The target is a DUF5675 domain-containing protein from Pseudomonadota, possibly a single domain of it, and the binder is an antibody Fv. All structures and binding effects described here come from computation, not measurement.

Target sequence: MQLLLKRDFFTTESTTGVLSIDGVFQCFVLEDVDRKLEAGGAKIYGQTAIPRGIYPLTVTYSPRFKKPLPLLSGVKGFDGIRIHCGNSAADTEGCLLVGNARWLNKVGGSRIAYDAIFTKIKAALDRKEAVTLEIK

Starting design: VH: EVQLQESGPSLVKPSQTLSLTCSVTGDSRRGYSWNWIRKFPGNKLEYMGYINYFESTQYNPSLKSRISITRDTSKNQYYLQLNSVTTEDTATYYCARDTDEVSGKYWGQGTTLTVSS VL: DVLMTQTPLSLPVSLGDQASISCRSSQSLLDKFGEVFLEWYLQKPGQSPKLLIYKVSNRASGVPDRFSGSGSGTDFTLKISRVEAEDLGVYYCFQGTPKTSTFGAGTKLELK

Modelled complex:
């Protein structure tokens, strides 16, 4: 299973993009500000989107959220980067917030969007299928 | 640079309701779980409960009938309410934020409550 | 409910001694993802508790390597290889399972 996040709207407060699974549209994603860390940009703690790259996904327990969530592995300069629900960049420290709708600096329908993507990721991992997320 | 500060009364009478506030300052993100813990005279710690990012709560069963944990994200504040207090509720009360993948908690300074007539 | 039994409750030492503190849970702390969220805290007089060890054996940032944690299943141990004056205080074990969280009763590490 291959997830692709294409970042396509950038503001001084956030980044939004489109997430697809195996080439089929799934949802929108909200992140913190894209500071181009992979090209030498400076990180502002708690307010910076993760570098572009390809990241394996697992599902593990999050002490921060007190529930199991998808986890990205190998994110340089970040710990505990997950996919979860939330509506604005203030709800994350580099995590990926999913939604069925997007506005300037926000996503909506986040719980429904999250439940749908979690079900697909969990099912793939239960089949022992590798799950990866590419961020462009 | 995140700071947690508990505030509330230092003295409460038996049968009253204790209300404490945890105020968070610094550039804190709101996507965490927040715990309340108390330390009795004699150094025993008791985990009281949490509120997570999704506003789900879980309480210590011994307190479940008396405890409520709520939040106001616009004020970056977290609240503990404990009903029908007795002298056995005399303790130092801490709020604590969970950490990311390094399990463990970032603790406030604590506030001491005495329950006495 | 998970009961955490901590022994000893008081541990008198001389500086330079090795110290060992035991924590036993009433049931296995292994979660369904293969993790054990067992932690050790130190509270010095006049201070808030500070994390020493997380996930059984990992030292928190800034914790000296004379501290070590070990154990599995229901039995866990914190060791201090050479006690220093700054190590005095009350030590707590803590388990953070998703449904319940509990502390041990504490061990006061104090000079003889």
């Amino acid at each position: 299973m291959q997830l692709l996040l294409k970042r396509d709207f950038f503001t001084t407060e956030s980044t939004t993009g489109v997430l697809s699974i195996d080439g089929v549209f799934q949802c929108f994603v909200l992140e913190d500000v894209d500071r181009k860390l992979e090209a030498g940009g400076a990180k502002i703690y708690g307010q910076t989107a993760i570098p572009r790259g390809i990241y394996p996904l697992t599902v593990t327990y999050s002490p921060r959220f007190k529930k199991p969530l998808p986890l990205l592995s190998g994110v340089k300069g970040f710990d505990g980067i997950r996919i979860h629900c939330g509506n604005s960049a203030a709800d994350t420290e580099g995590c990926l917030l999913v939604g069925n709708a997007r506005w300037l600096n926000k996503v909506g329908g986040s719980r429904i969007a999250y439940d749908a993507i979690f079900t697909k990721i969990k099912a793939a991992l239960d089949r022992k299928e590798a799950v990866t997320l590419e961020i462009k | 640079e995140v700071q947690l500060q508990e505030s509330g009364p230092s003295l409460v009478k038996p049968s009253q309701t204790l209300s404490l506030t945890c105020s968070v300052t610094g550039d804190s993100r709101r996507g965490y779980s927040w715990n309340w813990i108390r330390k009795f005279p004699g150094n025993k710690l008791e985990y009281m409960g949490y509120i997570n990012y999704f506003e789900s709560t879980q309480y210590n069963p011994s307190l479940k009938s008396r405890i409520s944990i709520t939040r106001d994200t616009s004020k970056n504040q977290y609240y503990l309410q404990l009903n029908s207090v007795t002298t056995e509720d005399t303790a130092t009360y801490y709020c604590a934020r969970d950490t990311d993948e390094v399990s463990g908690k970032y603790w406030g300074q604590g506030t001491t409550l005495t329950v006495s007539s | 409910d998970v009961l955490m039994t901590q022994t000893p409750l008081s541990l008198p030492v001389s500086l330079g001694d090795q110290a060992s503190i035991s924590c036993r849970s009433s049931q296995s702390l292994l979660d369904k993802f293969g993790e054990v969220f067992l932690e050790w805290y130190l509270q010095k007089p006049g201070q808030s508790p500070k994390l020493l060890i997380y996930k059984v054996s990992n030292r928190a940032s800034g914790v000296p390597d004379r501290f070590s944690g070990s154990g599995s299943g229901t039995d866990f141990t914190l060791k201090i290889s050479r006690v220093e004056a700054e190590d005095l205080g009350v030590y707590y074990c803590f388990q953070g399972t998703p449904k319940t969280s509990t502390f041990g009763a504490g061990t006061k590490l104090e000079l003889k």

Numbering is sequential along each chain. H: and L: mark the heavy and light chains, and unprefixed residues belong to the target.

The Fv sits over the target segment from Val59 to Pro68. H:Gly31 and H:Ser33 hydrogen-bond to Arg64, while H:Asp98, H:Asp100 and H:Glu101 form salt bridges with Lys66, Arg64 and Arg82, respectively. H:Tyr53 and H:Phe54 cover Phe65, and the light chain rests on Val59, Tyr61 and Pro68. Each mutant is built on and compared with the template, the best design so far.

## Mutant 1: H:32 and L:37

Changing H:tyrosine 32 to tryptophan and L:phenylalanine 37 to valine is predicted to impair binding. No reliable pose emerges. In the template, H:Tyr32 lies against Arg64 and hydrogen-bonds to Glu93, while L:Phe37 contacts Tyr61. Losing either the hydroxyl or the light-chain ring may be responsible.

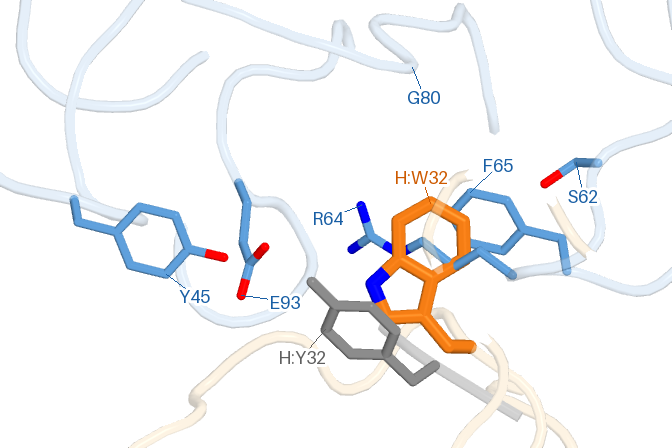
H:tyrosine 32 to tryptophan, overlaid on the template pose near Arg64 and Glu93, with the old side chain gray, the new one orange and target residues blue. Each close-up shows one of several predicted models, with close polar atoms joined by dashes; the text counts only contacts that most of the models share.

## Mutant 2: H:31 and L:33

Mutating H:glycine 31 to glutamate and L:phenylalanine 33 to tyrosine is computed to be favorable. H:Glu31 keeps the backbone bond to Arg64, adds a salt bridge to it, and hydrogen-bonds to His84 and the backbone of Thr92 and Glu93. L:Tyr33 extends its packing to Thr60. These gains apparently outweigh the nearby negative charge of Glu93, and the mutant becomes the template.

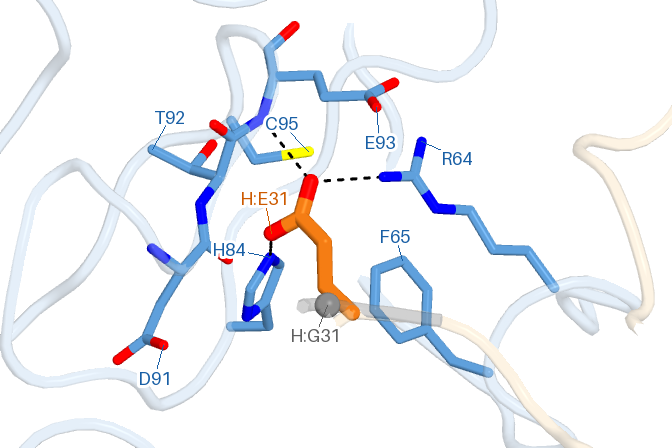
H:glycine 31 to glutamate, with Arg64, His84, Thr92 and Glu93.

## Mutant 3: H:33 and H:52

The mutant with H:serine 33 to glutamine and H:asparagine 52 to glycine is a far poorer predicted binder. Its placement is uncertain. The original residues bond to the backbone of Arg64 and Phe65, respectively, and both contact Lys66. Glutamine may be too long here, and glycine has no side chain to offer.

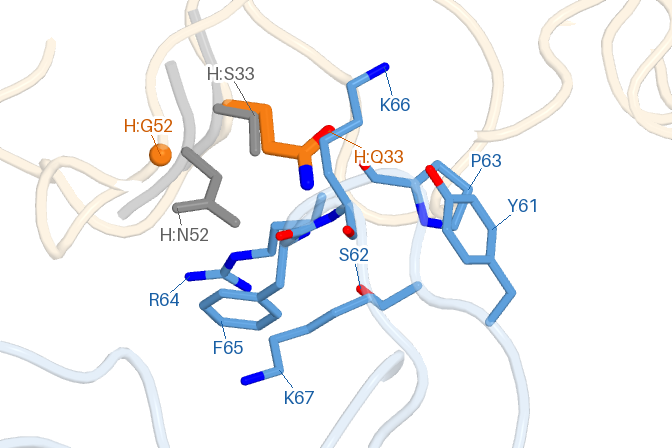
H:serine 33 to glutamine and H:asparagine 52 to glycine, overlaid on the template pose near Arg64, Phe65 and Lys66.

## Mutant 4: L:37 and L:96

Combining L:phenylalanine 37 to isoleucine with L:glycine 96 to tyrosine is predicted to be severely damaging. The complex cannot be modelled with confidence. Isoleucine removes a ring that lies against Tyr61 and Pro63, and tyrosine may crowd a spot where glycine only grazes Tyr61.

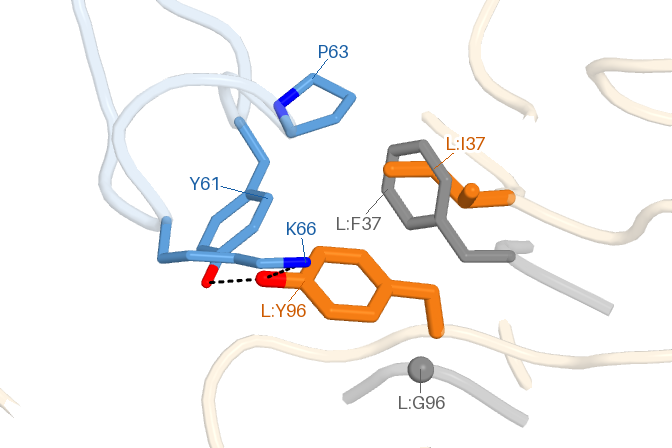
L:phenylalanine 37 to isoleucine and L:glycine 96 to tyrosine, with Tyr61 and Pro63.

## Mutant 5: H:33 and L:98

Changing H:serine 33 to glycine and L:proline 98 to phenylalanine is computed to be strongly unfavorable. No dependable pose results. Glycine lacks the hydroxyl that can bond to the Arg64 backbone, and phenylalanine replaces a compact, rigid neighbor of Tyr61. Either could unsettle the fit.

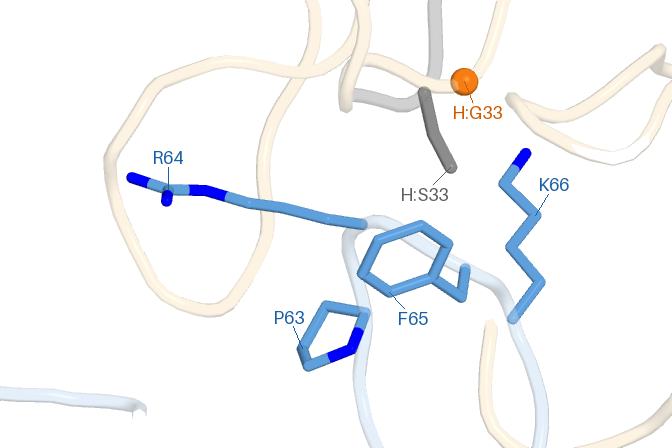
H:serine 33 to glycine, with Pro63, Arg64 and Lys66.

## Mutant 6: H:29 and L:33

Together, H:arginine 29 to threonine and L:tyrosine 33 to leucine are predicted to impair binding greatly. The template residues provide a salt bridge to Glu93 and packing against Val59, Thr60 and Pro68. Both replacements are shorter, but without a trustworthy pose the cause remains open.

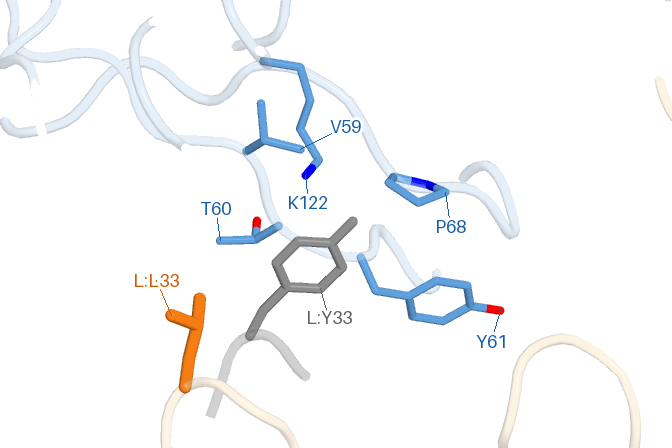
L:tyrosine 33 to leucine, overlaid on the template pose near Val59, Thr60 and Pro68.

## Mutant 7: H:29 and H:30

The mutant with H:arginine 29 to lysine and H:arginine 30 to histidine is a better predicted binder. The arginines' salt bridges to Glu93 and Asp91 disappear, and H:His30 only brushes Asp91. However, H:Lys29 bonds to the backbone of Gly46, Ala90 and Thr92, whose carbonyls plausibly suit its compact amino group. Both mutations are carried forward.

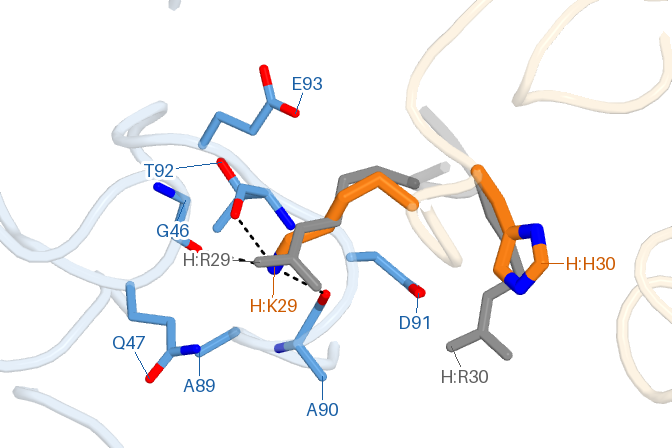
H:arginine 29 to lysine and H:arginine 30 to histidine, with Gly46, Ala90, Asp91 and Thr92.

## Mutant 8: H:54

On its own, H:phenylalanine 54 to valine is predicted to be highly damaging. The Fv no longer docks convincingly. The ring contacts Phe65, Lys67, His84 and Cys85, a surface that valine is probably too small to span.

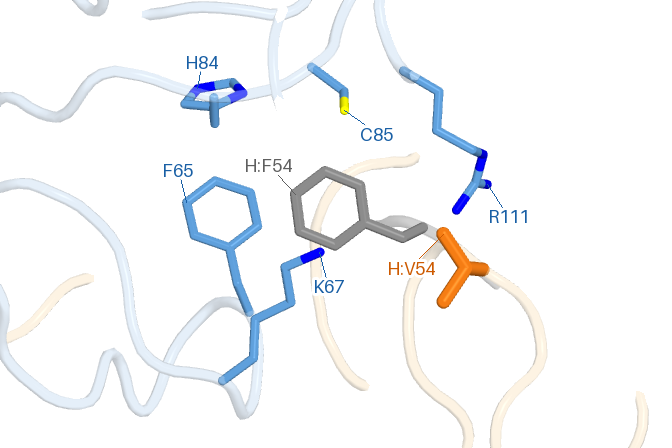
H:phenylalanine 54 to valine, with Phe65, Lys67, His84 and Cys85.

## Mutant 9: H:98

Mutating H:aspartate 98 to serine is predicted to improve binding greatly. The salt bridge to Lys66 gives way to a hydrogen bond with the Pro63 backbone. H:Asn35 now bonds to Lys66, H:Thr99 pairs backbone to backbone with Arg64, and H:Lys105 no longer sits close to the like-charged Lys66. The smaller, neutral residue may let the loop seat more closely. This mutant is the new template.

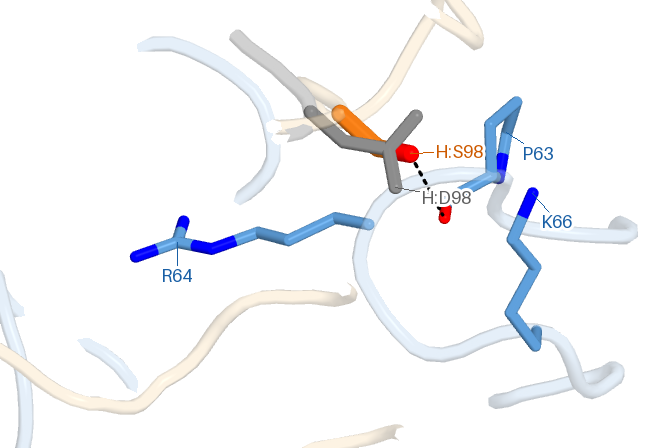
H:aspartate 98 to serine, with Pro63, Arg64 and Lys66.

## Mutant 10: H:33 and H:53

Pairing H:serine 33 to tyrosine with H:tyrosine 53 to phenylalanine is computed to be very unfavorable. The pose is unresolved. A large ring may not fit where serine meets Arg64 and Lys66, and phenylalanine cannot preserve the hydrogen bond from H:Tyr53 to Asp91.

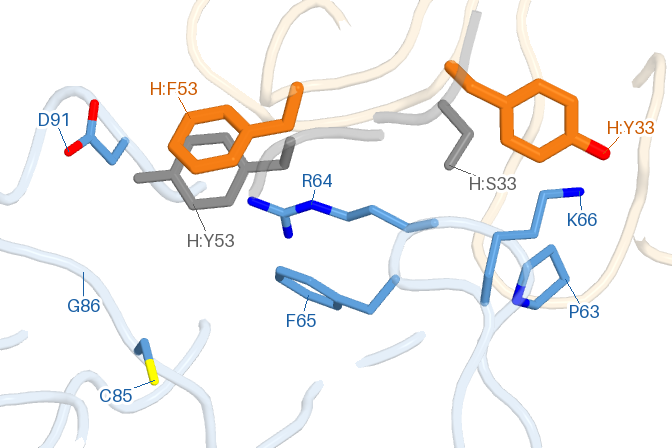
H:serine 33 to tyrosine and H:tyrosine 53 to phenylalanine, with Arg64, Lys66 and Asp91.

## Mutant 11: H:33 and H:53

Changing H:serine 33 to aspartate and H:tyrosine 53 to aspartate yields a much poorer predicted binder. Again there is no reliable pose. Although Lys66 is nearby, H:Asp33 may be a poor partner for the Arg64 carbonyl. H:Asp53 replaces a ring that contacts His84 and Asp91, and could repel the latter.

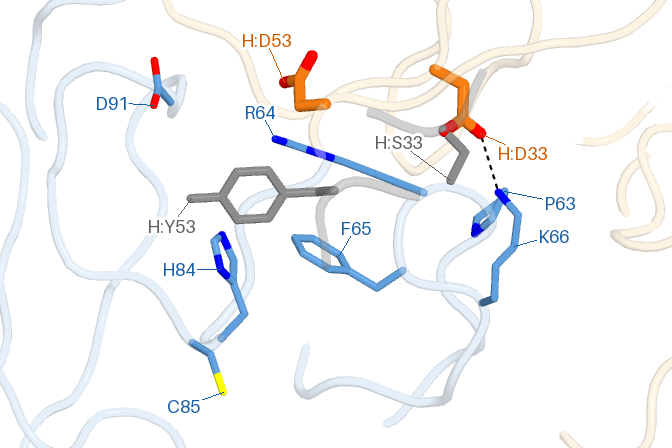
H:serine 33 and H:tyrosine 53, each to aspartate, with Arg64, Lys66, His84 and Asp91.

## Mutant 12: H:27 and H:32

The combination of H:aspartate 27 to serine and H:tyrosine 32 to glycine is predicted to impair binding severely. H:Ser27 turns a like-charge encounter with Glu93 into a hydrogen bond, and H:Lys29 gains a salt bridge to the target's Asp32. However, H:Gly32 gives up the Arg64 packing and Glu93 bond, and H:Glu31 loses its backbone bond to Arg64. These losses probably dominate.

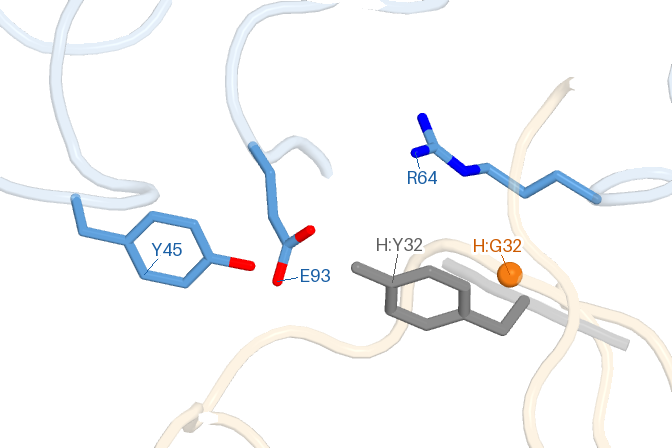
H:tyrosine 32 to glycine, with Tyr45, Arg64 and Glu93.

## Mutant 13: H:100 and L:35

Introducing H:aspartate 100 to glutamate and L:glutamate 35 to glutamine is predicted to be advantageous. H:Glu100 retains the Ser62 hydrogen bond and Arg82 salt bridge. L:Gln35, whose amide can donate hydrogen bonds, reaches the Tyr61 backbone where glutamate had no steady partner, and L:Tyr33 gains contact with Tyr61. The mutations' separate contributions are unknown, and both enter the template.

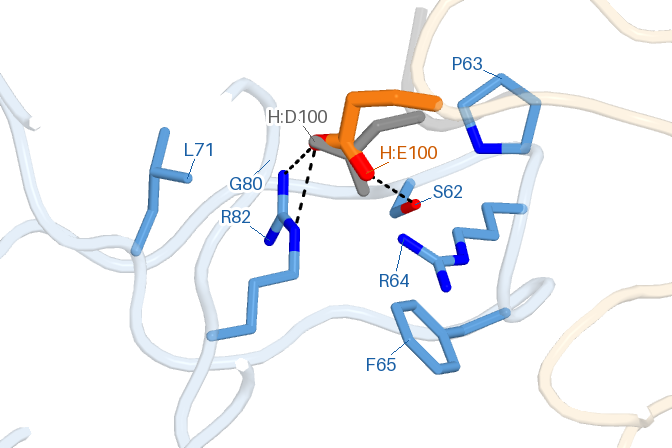
H:aspartate 100 to glutamate, with Ser62, Gly80 and Arg82.

## Mutant 14: H:31 and H:33

Mutating H:glutamate 31 to glutamine and H:serine 33 to alanine is computed to be unfavorable. Both positions keep their backbone bonds to Arg64. H:Gln31, however, loses the salt bridge and the bonds to His84, Thr92 and Glu93, and H:Ala33 lacks the hydroxyl bond to Arg64. Backbone pairing alone seems not to compensate.

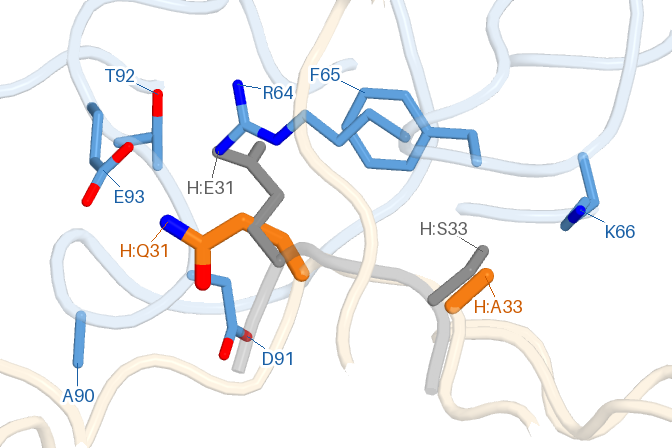
H:glutamate 31 to glutamine and H:serine 33 to alanine, with Arg64, Lys66 and Thr92.

## Mutant 15: H:33 and L:96

With H:serine 33 to tyrosine and L:glycine 96 to glutamate, the design is a far poorer predicted binder. No credible pose is found. Crowding beside Arg64 and Lys66 is again plausible, although the new bulk and charge near Tyr61 may also contribute.

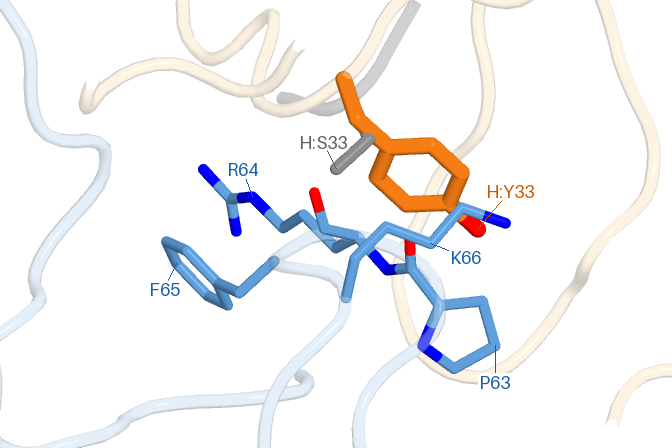
H:serine 33 to tyrosine, overlaid on the template pose near Arg64 and Lys66.

## Mutant 16: H:30 and L:33

Changing H:histidine 30 to arginine and L:tyrosine 33 to asparagine is predicted to be tolerated, with essentially no net change. H:Arg30 restores the salt bridge to Asp91, while L:Asn33 keeps contact with Thr60 but loses Val59, Tyr61 and Pro68. The effects may cancel, and the template is unchanged.

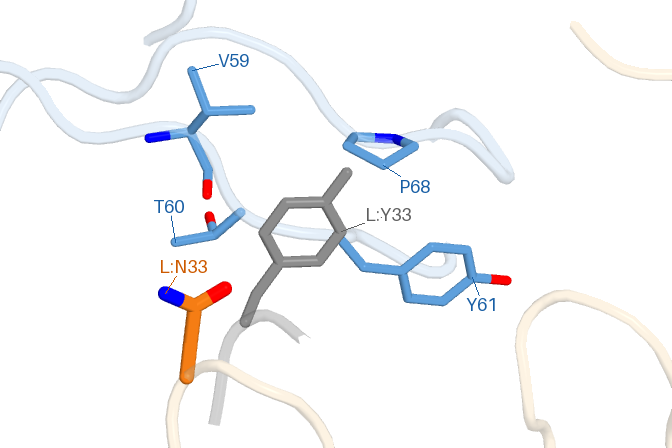
L:tyrosine 33 to asparagine, with Val59, Thr60, Tyr61 and Pro68.

## Mutant 17: L:37 and L:96

Together, L:phenylalanine 37 to leucine and L:glycine 96 to histidine are predicted to impair binding. L:Leu37 still contacts Tyr61, but L:His96 takes over its contact with Pro63. H:Asn52 loses its packing against Lys66, while H:Ser103 gains a bond to it. These exchanges do not clearly explain the decline.

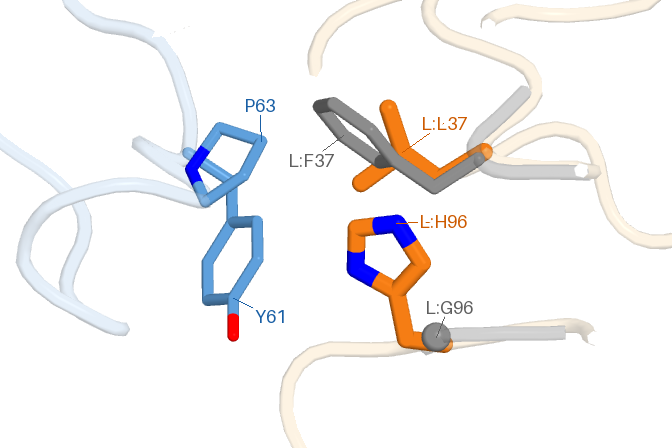
L:phenylalanine 37 to leucine and L:glycine 96 to histidine, with Tyr61 and Pro63.

## Overall design and target preferences

Mutant 13 is the best design, a far better predicted binder than the start, with a confidently modelled interface. It carries H:Lys29, H:His30, H:Glu31, H:Ser98, H:Glu100, L:Tyr33 and L:Gln35.

Final design: VH: EVQLQESGPSLVKPSQTLSLTCSVTGDSKHEYSWNWIRKFPGNKLEYMGYINYFESTQYNPSLKSRISITRDTSKNQYYLQLNSVTTEDTATYYCARSTEEVSGKYWGQGTTLTVSS VL: DVLMTQTPLSLPVSLGDQASISCRSSQSLLDKYGQVFLEWYLQKPGQSPKLLIYKVSNRASGVPDRFSGSGSGTDFTLKISRVEAEDLGVYYCFQGTPKTSTFGAGTKLELK

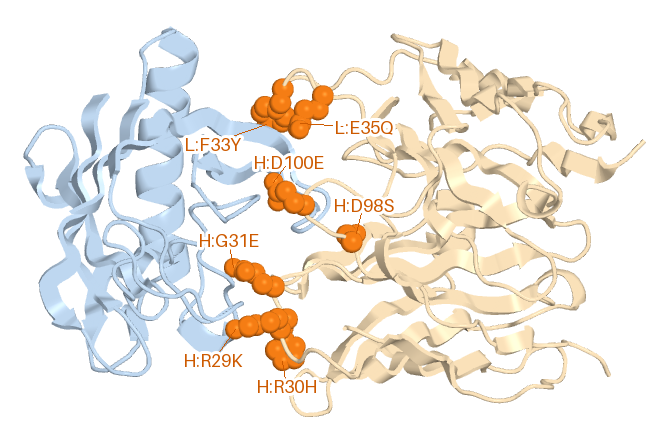
The whole final complex, with the target pale blue, the binder pale orange and side chains that differ from the start as orange spheres.

The predictions favor a binder that hydrogen-bonds along the target backbone from Tyr61 to Phe65, using small polar residues at H:33 and H:98 and amides at H:52 and L:35. They favor acids at H:31 and H:100, facing Arg64 and Arg82, and lysine at H:29 for the backbone of Gly46, Ala90 and Thr92. Aromatic rings are preferred at H:54 against Phe65, H:32 against Arg64 and L:37 against Tyr61, while L:33 appears more permissive.

They argue against shrinking the rings at H:32, H:54 and L:37, replacing H:Ser33, enlarging L:Gly96, or keeping aspartate at H:98 merely for its salt bridge. Only the preferences at H:54 and H:98 rest on single mutations, and the others are inferred from pairs.